The target is an acyl-ACP thioesterase domain-containing protein from Limosilactobacillus.

Target sequence: MKFREKIITAYQAPKVKRVPRGRRPKPIAADVLLTEKRYHVRYFDLDANRHVNNARYFDWLLDPLGEQFLTTHQLKSFSIQYHQEVRADHDITSEFTMADPHTSLHQIKSNGKLCTKAKFSWLG

Starting antibody Fv, numbered sequentially along each chain: VH: QVQLVQSGSEVKKPGASVTVSCKASGYIFTNSNIHWVRQAPGQGLEWIGWINPDDGDTNYGQKFEDRVSMTRETSISTAYMELRSLRSDDTAVYYCLTRQIKGGNLFAYWGQGTLVTVSS VL: DIQMTQSPSTLSASVGDRVTITCRASQTINNALAWYQQKPGKAPNILIYKASSLENGVPARFSGGGSGTEFTLTISGLQPDDFATYYCQQQYMFSQTFGQGTKVEIK

Structure prediction before any mutation:
């Protein structure tokens, strides 16, 4: 099974909307050690209005988990909260921590500003 | 200067409960989790759990989930760990600790430890 | 739960030696690993975080390496103050387990 096929399936499954509307992901305490990876915003990451498309957010959120994790776990559900739009003039940092073996908590930052929070629940 | 000061040593009988307190100073209490770690005599370190003092959320090690409760009182910057249904193998030094991330650097601060002895 | 296994359990060495302690995780923890030093009767002190980042005030003879599942702590030019017990801890998950410890003794 290809790594991208899992992501595309989860991304293309609107029925995977499992967190009630209005529920905010809890803030991650400042002292929690986050695994991070930086990404350059490429020309091809933009749509016609110079906005980053949603598929790219999923790629950035999930890629830091790594191949071993992504090939051994199946996405059960997720919740994404967008705070600010990612701009093309800055790199982004994608950060995550594991709350437990089946739950990952994620943030995307650009220019020091929080852009996205996400929670992913996993089977496996 | 960050400081964690714990309550004094305790002697308990099996089946009883113990509560250890941890008073924090020198930083904003609600900004960092308080972790609890224990060490039995001659043994290694064992992580018990943490509390987020901002919202009271907790996360416990599997071994302790059914017996531990962590709370805090923000007005006096104090965290508490209660361990219930004590057994003789709960005899240990119990530590609280906190971590700070400043300018990309991590700092860890430990309390002085509290000896809990469980004997019949 | 992520198991952390240290080796060796005990290590005998002389002042001036180069020593290496190994820590293995039961699954990938990327670089979310810390090393602690503990002397008898005292709370542990952190030496290294994020696998290789040296804590402020820790002597440069300490270094950390590795990622994923295998990690090392190296002491180059062992000093009398370095005879202690060393622990690794994974910080990848909220449940932050320790290795069982490595005691470094004078030979």
């Amino acid at each position: 099974m290809k790594f991208r096929e899992k992501i595309i399936t989860a991304y293309q499954a609107p029925k995977v909307k499992r967190v009630p509307r209005g529920r905010r992901p809890k803030p991650i305490a400042a002292d929690v050690l986050l695994t991070e990876k930086r990404y350059h915003v490429r020309y091809f990451d933009l749509d016609a209005n110079r906005h980053v498309n949603n598929a790219r957010y999923f790629d950035w959120l999930l890629d830091p988990l790594g191949e071993q994790f992504l090939t051994t776990h199946q996405l059960k559900s997720f919740s994404i909260q967008y705070h600010q739009e990612v701009r093309a003039d800055h790199d982004i940092t994608s950060e995550f921590t594991m709350a437990d073996p089946h739950t990952s908590l994620h943030q995307i930052k650009s220019n020091g500003k929080l852009c996205t929070k996400a929670k992913f629940s996993w089977l496996g | 200067q960050v400081q964690l000061v714990q309550s004094g040593s305790e002697v308990k009988k099996p089946g009883a409960s113990v509560t250890v307190s941890c008073k924090a100073s020198g930083y904003i209490f609600t900004n960092s989790n308080i972790h609890w770690v224990r060490q039995a005599p001659g043994q290694g370190l064992e992580w018990i759990g943490w509390i987020n003092p901002d919202d009271g959320d907790t996360n416990y090690g599997q071994k302790f989930e059914d017996r531990v409760s962590m709370t805090r009182e923000t007005s006096i910057s104090t965290a508490y760990m209660e361990l219930r249904s004590l057994r003789s193998d709960d005899t240990a030094v119990y530590y609280c600790l906190t971590r700070q991330i400043k300018g990309g650097n991590l700092f860890a601060y430990w309390g002085q430890g509290t000896l809990v002895t469980v004997s019949s | 739960d992520i198991q952390m296994t240290q080796s060796p359990s005990t290590l005998s060495a002389s002042v001036g030696d180069r020593v290496t302690i190994t820590c293995r995780a039961s699954q990938t923890i990327n670089n979310a690993l810390a090393w602690y030093q503990q002397k008898p009767g005292k709370a542990p002190n952190i030496l290294i975080y994020k696998a290789s980042s040296l804590e402020n005030g820790v002597p440069a003879r300490f270094s950390g390496g590795g990622s994923g599942t295998e990690f090392t702590l190296t002491i180059s030019g062992l000093q009398p103050d370095d005879f202690a017990t060393y622990y690794c801890q994974q910080q990848y998950m909220f449940s932050q387990t320790f290795g069982q410890g490595t005691k470094v003794e004078i030979k």

All structures and binding effects described here are computed, not measured.

Step 1, heavy-chain G103→R / light-chain F94→L, is predicted to bind less tightly than the parent, here the starting design. In the parent, G103 makes no lasting contact, while F94 in CDR-L3 rests against target T97, A99 and L105 and forms a backbone hydrogen bond with target M98. The variant has no reliable pose, so contacts cannot explain the loss.

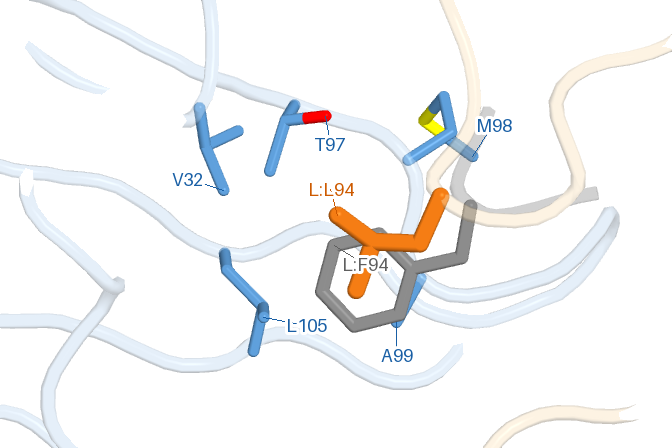
Light-chain F94→L beside target V32, T97, M98, A99 and L105, with the old side chain gray, the new one orange and the target blue. Here and below, any dashes link polar atoms that lie close in one sampled model; the text goes by what most predictions agree on, which may be fewer bonds.

Step 2, heavy-chain S32→R / light-chain F94→L, looks like a downgrade in silico. The leucine keeps the backbone bond and trades target L105 for target V32. In CDR-H1, serine sits against target D31, but arginine only grazes it despite its favorable charge. Heavy-chain I101 also leaves that aspartate, while heavy-chain N59 gains a hydrogen bond to the target A99 backbone. Looser packing around the aspartate may be the cost.

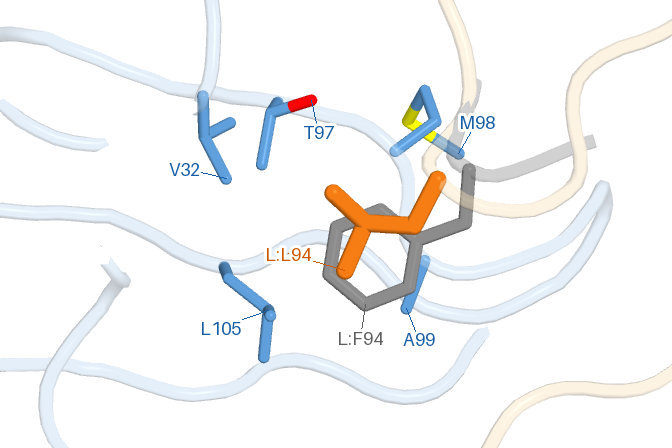
Light-chain F94→L with target V32, T97, M98, A99 and L105.

Step 3, heavy-chain R99→S / light-chain K50→R, brings a large predicted affinity loss. In the parent, R99 in CDR-H3 brushes target D31, and K50 in CDR-L2 brushes target L33. Removing a positive charge near the aspartate could matter, but the variant's placement is too uncertain to tell.

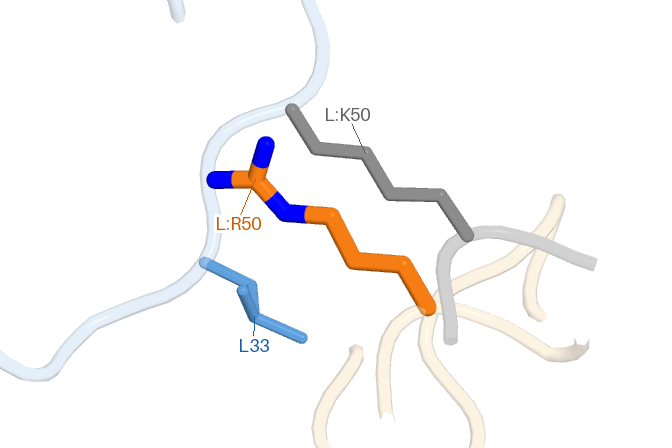
Light-chain K50→R with target L33.

In step 4, with light-chain Q91→N / S95→R, predicted affinity climbs, and this becomes the parent. Asparagine lies against target L33 just as glutamine did, and neither residue at 95 holds a steady contact. What is new is a hydrogen bond from heavy-chain H35 to target D31. The shorter amide may let the chains settle differently, though the two substitutions cannot be separated.

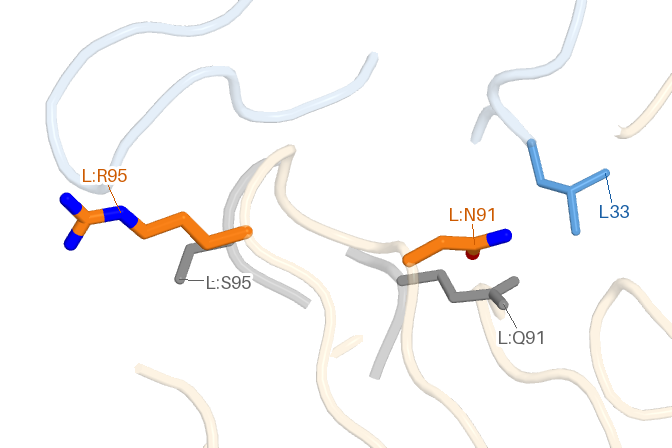
Light-chain Q91→N / S95→R with target L33.

The step 5 binder, bearing heavy-chain N31→I / R99→S, is expected to hold the target far less well than the parent. Position 31 in CDR-H1 only skims target A30 with either residue. S99 hydrogen-bonds to target D31, but the bond from heavy-chain H35 disappears. Both variants with S99 fall sharply, suggesting that a hydroxyl is a poor replacement for positive charge here.

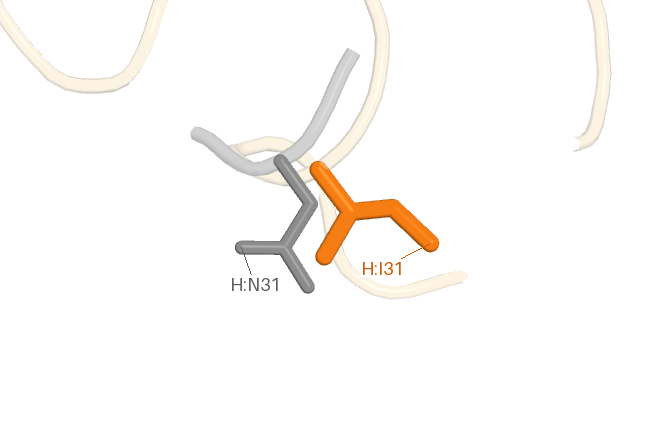
Heavy-chain N31→I, with no target residue near enough to draw.

Step 6, light-chain N91→I / Y92→I, is predicted to bind far less tightly. I91 still meets target L33, and I92 retains the hydrogen bonds to the backbone of target T97 and M98, but the tyrosine's packing against target F96 and M98 is gone. The pose shifts, bringing heavy-chain H35, W50 and D54 against target D31, V32 and K26, respectively. These contacts apparently do not compensate, and I suspect the broad aromatic face is hard to replace.

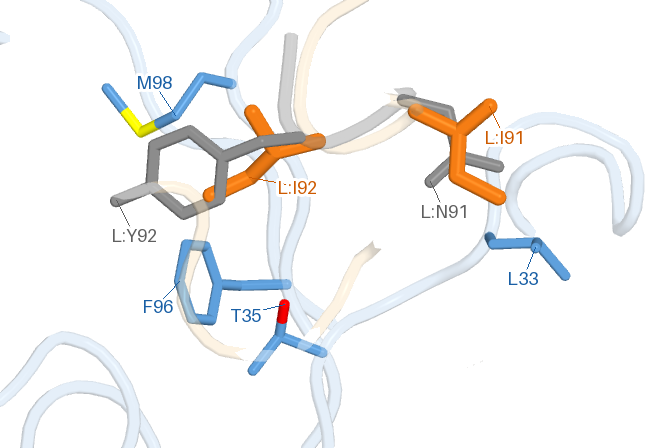
Light-chain N91→I / Y92→I with target L33, T35, F96 and M98.

Step 7, light-chain A32→T / M93→R, looks like a major downgrade in the calculation. In the parent, A32 in CDR-L1 hardly reaches target T35, whereas M93 lies across target M98, D100 and P101. Arginine may suit that largely nonpolar patch poorly, even with an aspartate nearby, but there is no dependable pose to check.

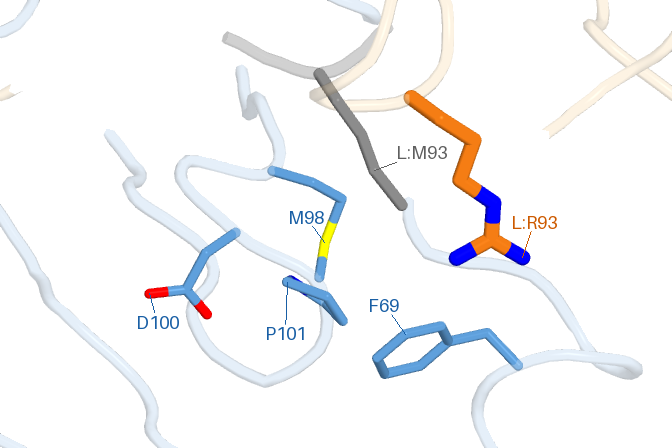
Light-chain M93→R with target F69, M98, D100 and P101.

Step 8, light-chain Y49→W / F94→R, carries a large predicted loss. Framework Y49 is at the fringe of target L33, while F94 in this parent covers target A99 and L105. The variant cannot be placed with confidence, though putting a charge against those nonpolar side chains is a plausible penalty.

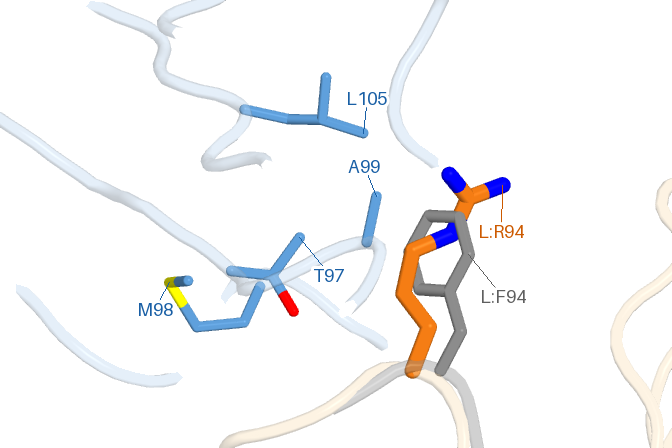
Light-chain F94→R with target T97, M98, A99 and L105.

In step 9, with heavy-chain D57→E / light-chain F94→E, computed affinity drops steeply. D57 in CDR-H2, salt-bridged to target K26 at the start, only just reaches it in this parent. Again no reliable pose emerges. Both charges at light-chain 94 now accompany large losses, which points toward a nonpolar preference there.

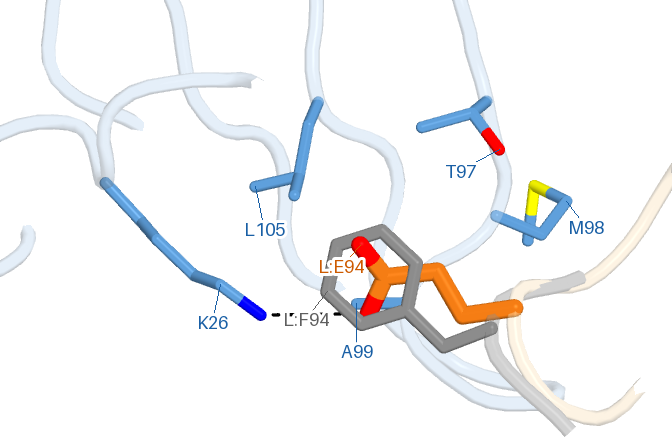
Light-chain F94→E with target K26, T97, M98, A99 and L105.

The step 10 binder, bearing light-chain A32→L / F94→L, is expected to hold the target better and becomes the parent. Where alanine barely reached, light-chain L32 spans target L33, L34 and T35, and light-chain N30 gains a hydrogen bond to that threonine. L94 keeps the backbone bond and sits on target V32, T97 and A99, giving up L105. Three contacts lapse: heavy-chain H35 with target D31, heavy-chain L106 with target L33, and light-chain M93 with target D100. Since F94→L also appears in two weaker variants, filling the space at light-chain 32 is the likelier source of the gain, though it is never tested alone.

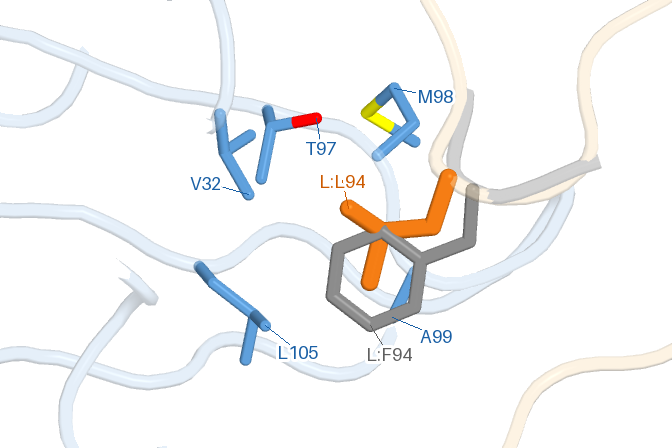
Light-chain F94→L with target V32, T97, M98, A99 and L105.

Step 11, heavy-chain S32→V / light-chain L94→T, is predicted to bind less tightly. Valine contacts target D31 as serine did, but heavy-chain N33 loses its packing there. T94 keeps the bond to target M98 and stays against target A99, whose backbone now hydrogen-bonds with both T94 and heavy-chain N59. It lets go of target V32 and T97, however, and the added polar bonds seem not to repay the lost packing.

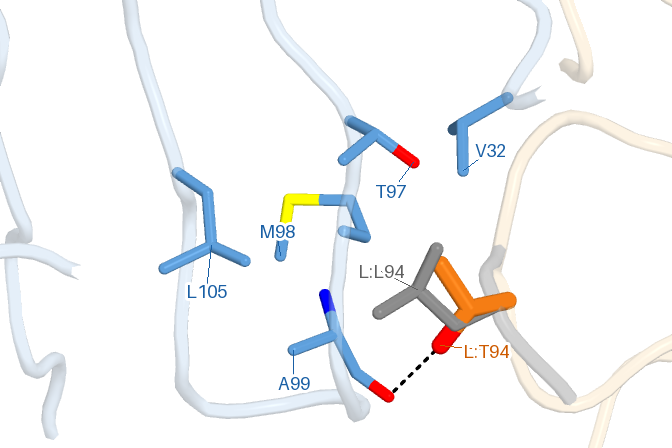
Light-chain L94→T with target V32, T97, M98, A99 and L105.

Step 12, light-chain N91→H / L94→V, looks like a severe downgrade in silico and yields no trustworthy pose. Histidine puts a ring where asparagine meets target L33, and valine has less reach than the leucine spanning target V32, T97 and A99. Either could spoil the fit of CDR-L3.

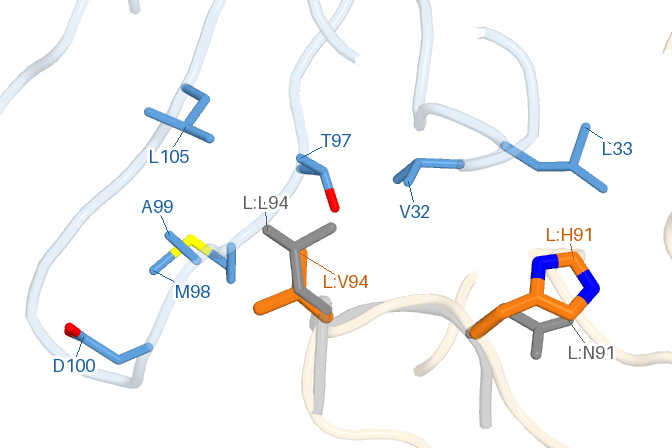
Light-chain N91→H / L94→V with target V32, L33, T97, M98, A99, D100 and L105.

Step 13, heavy-chain D57→R / L106→G, brings a predicted affinity loss. Arginine makes more contact than aspartate did, lying along target K26 and hydrogen-bonding to the target P27 backbone, but it sets like charges together. Glycine removes a slight contact with target L33 and may loosen CDR-H3. The cost could come from either.

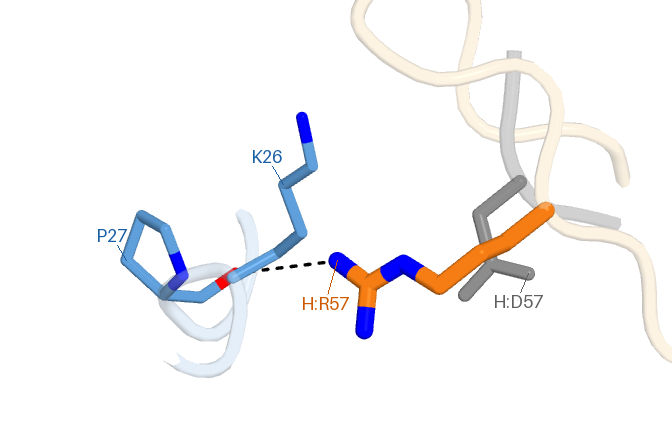
Heavy-chain D57→R with target K26 and P27.

In step 14, with heavy-chain H35→T / light-chain N91→Y, predicted affinity falls sharply. In the parent, H35 in CDR-H1 lightly touches target D31, and N91 abuts target L33. The variant has no convincing pose to interpret. Still, isoleucine, histidine and tyrosine at light-chain 91 all accompany large losses, suggesting that an amide fits best.

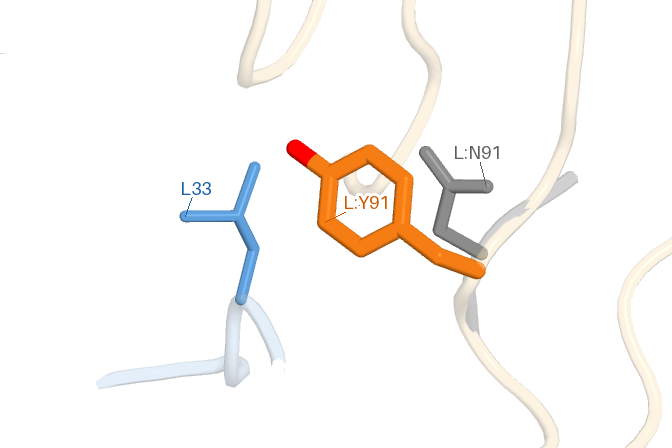
Light-chain N91→Y with target L33.

The step 15 binder, bearing heavy-chain S32→P / D57→E, is expected to hold the target better and is kept. Proline preserves the contact with target D31 and may stiffen CDR-H1, where heavy-chain N31 gains a backbone hydrogen bond with target A30. The longer glutamate turns a marginal contact with target K26 into a salt bridge, and heavy-chain D55 forms another to the same lysine. Heavy-chain R99 now pairs with target D31, while heavy-chain I101 leaves it. Neither substitution is isolated, but the result suggests that step 9's loss owed more to light-chain F94→E.

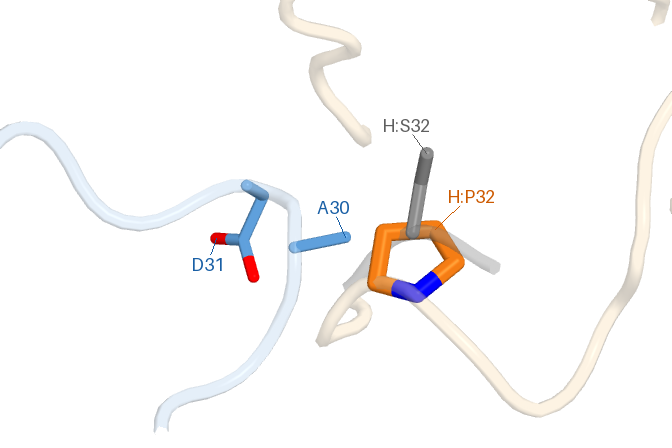
Heavy-chain S32→P with target A30 and D31.

That design is the best overall and is predicted, with a confidently modelled interface, to bind far better than the start. It carries heavy-chain S32→P / D57→E and light-chain A32→L / Q91→N / F94→L / S95→R.

Final sequence: VH: QVQLVQSGSEVKKPGASVTVSCKASGYIFTNPNIHWVRQAPGQGLEWIGWINPDDGETNYGQKFEDRVSMTRETSISTAYMELRSLRSDDTAVYYCLTRQIKGGNLFAYWGQGTLVTVSS VL: DIQMTQSPSTLSASVGDRVTITCRASQTINNLLAWYQQKPGKAPNILIYKASSLENGVPARFSGGGSGTEFTLTISGLQPDDFATYYCQQNYMLRQTFGQGTKVEIK

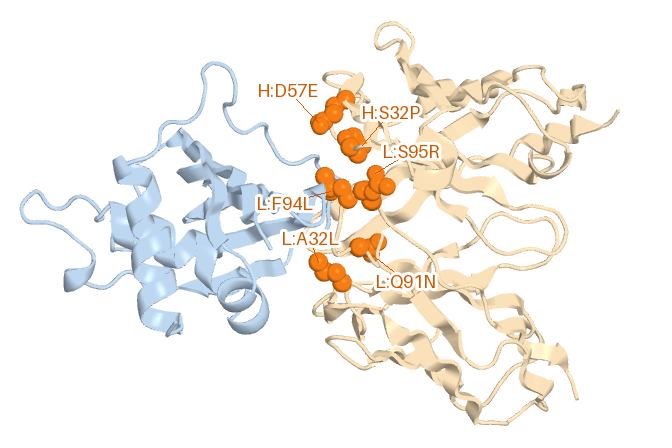
The final complex, with the target pale blue, the binder pale orange and the side chains that differ from the start as orange spheres.

For this target, the predictions favor a heavy chain that complements the charged loop residues: acids at 55 and 57 for target K26, and N33, H35 and R99 around target D31, with a compact proline at 32.

On the light chain, they favor backbone hydrogen bonds from 92 and 94 to the target strand at M98, covered by an aromatic at 92, methionine at 93 and leucine or phenylalanine at 94. Target L33 through T35 suit a leucine at light-chain 32 and a small amide at 91, while light-chain N30 hydrogen-bonds to target T35 and K50 pairs with target E36.

With the caveat that every substitution comes in a pair, the predictions argue against charge at light-chain 93 or 94, short branched residues at 92 or 94, rings or isoleucine at 91, arginine at heavy-chain 32 or 57, and giving up heavy-chain R99.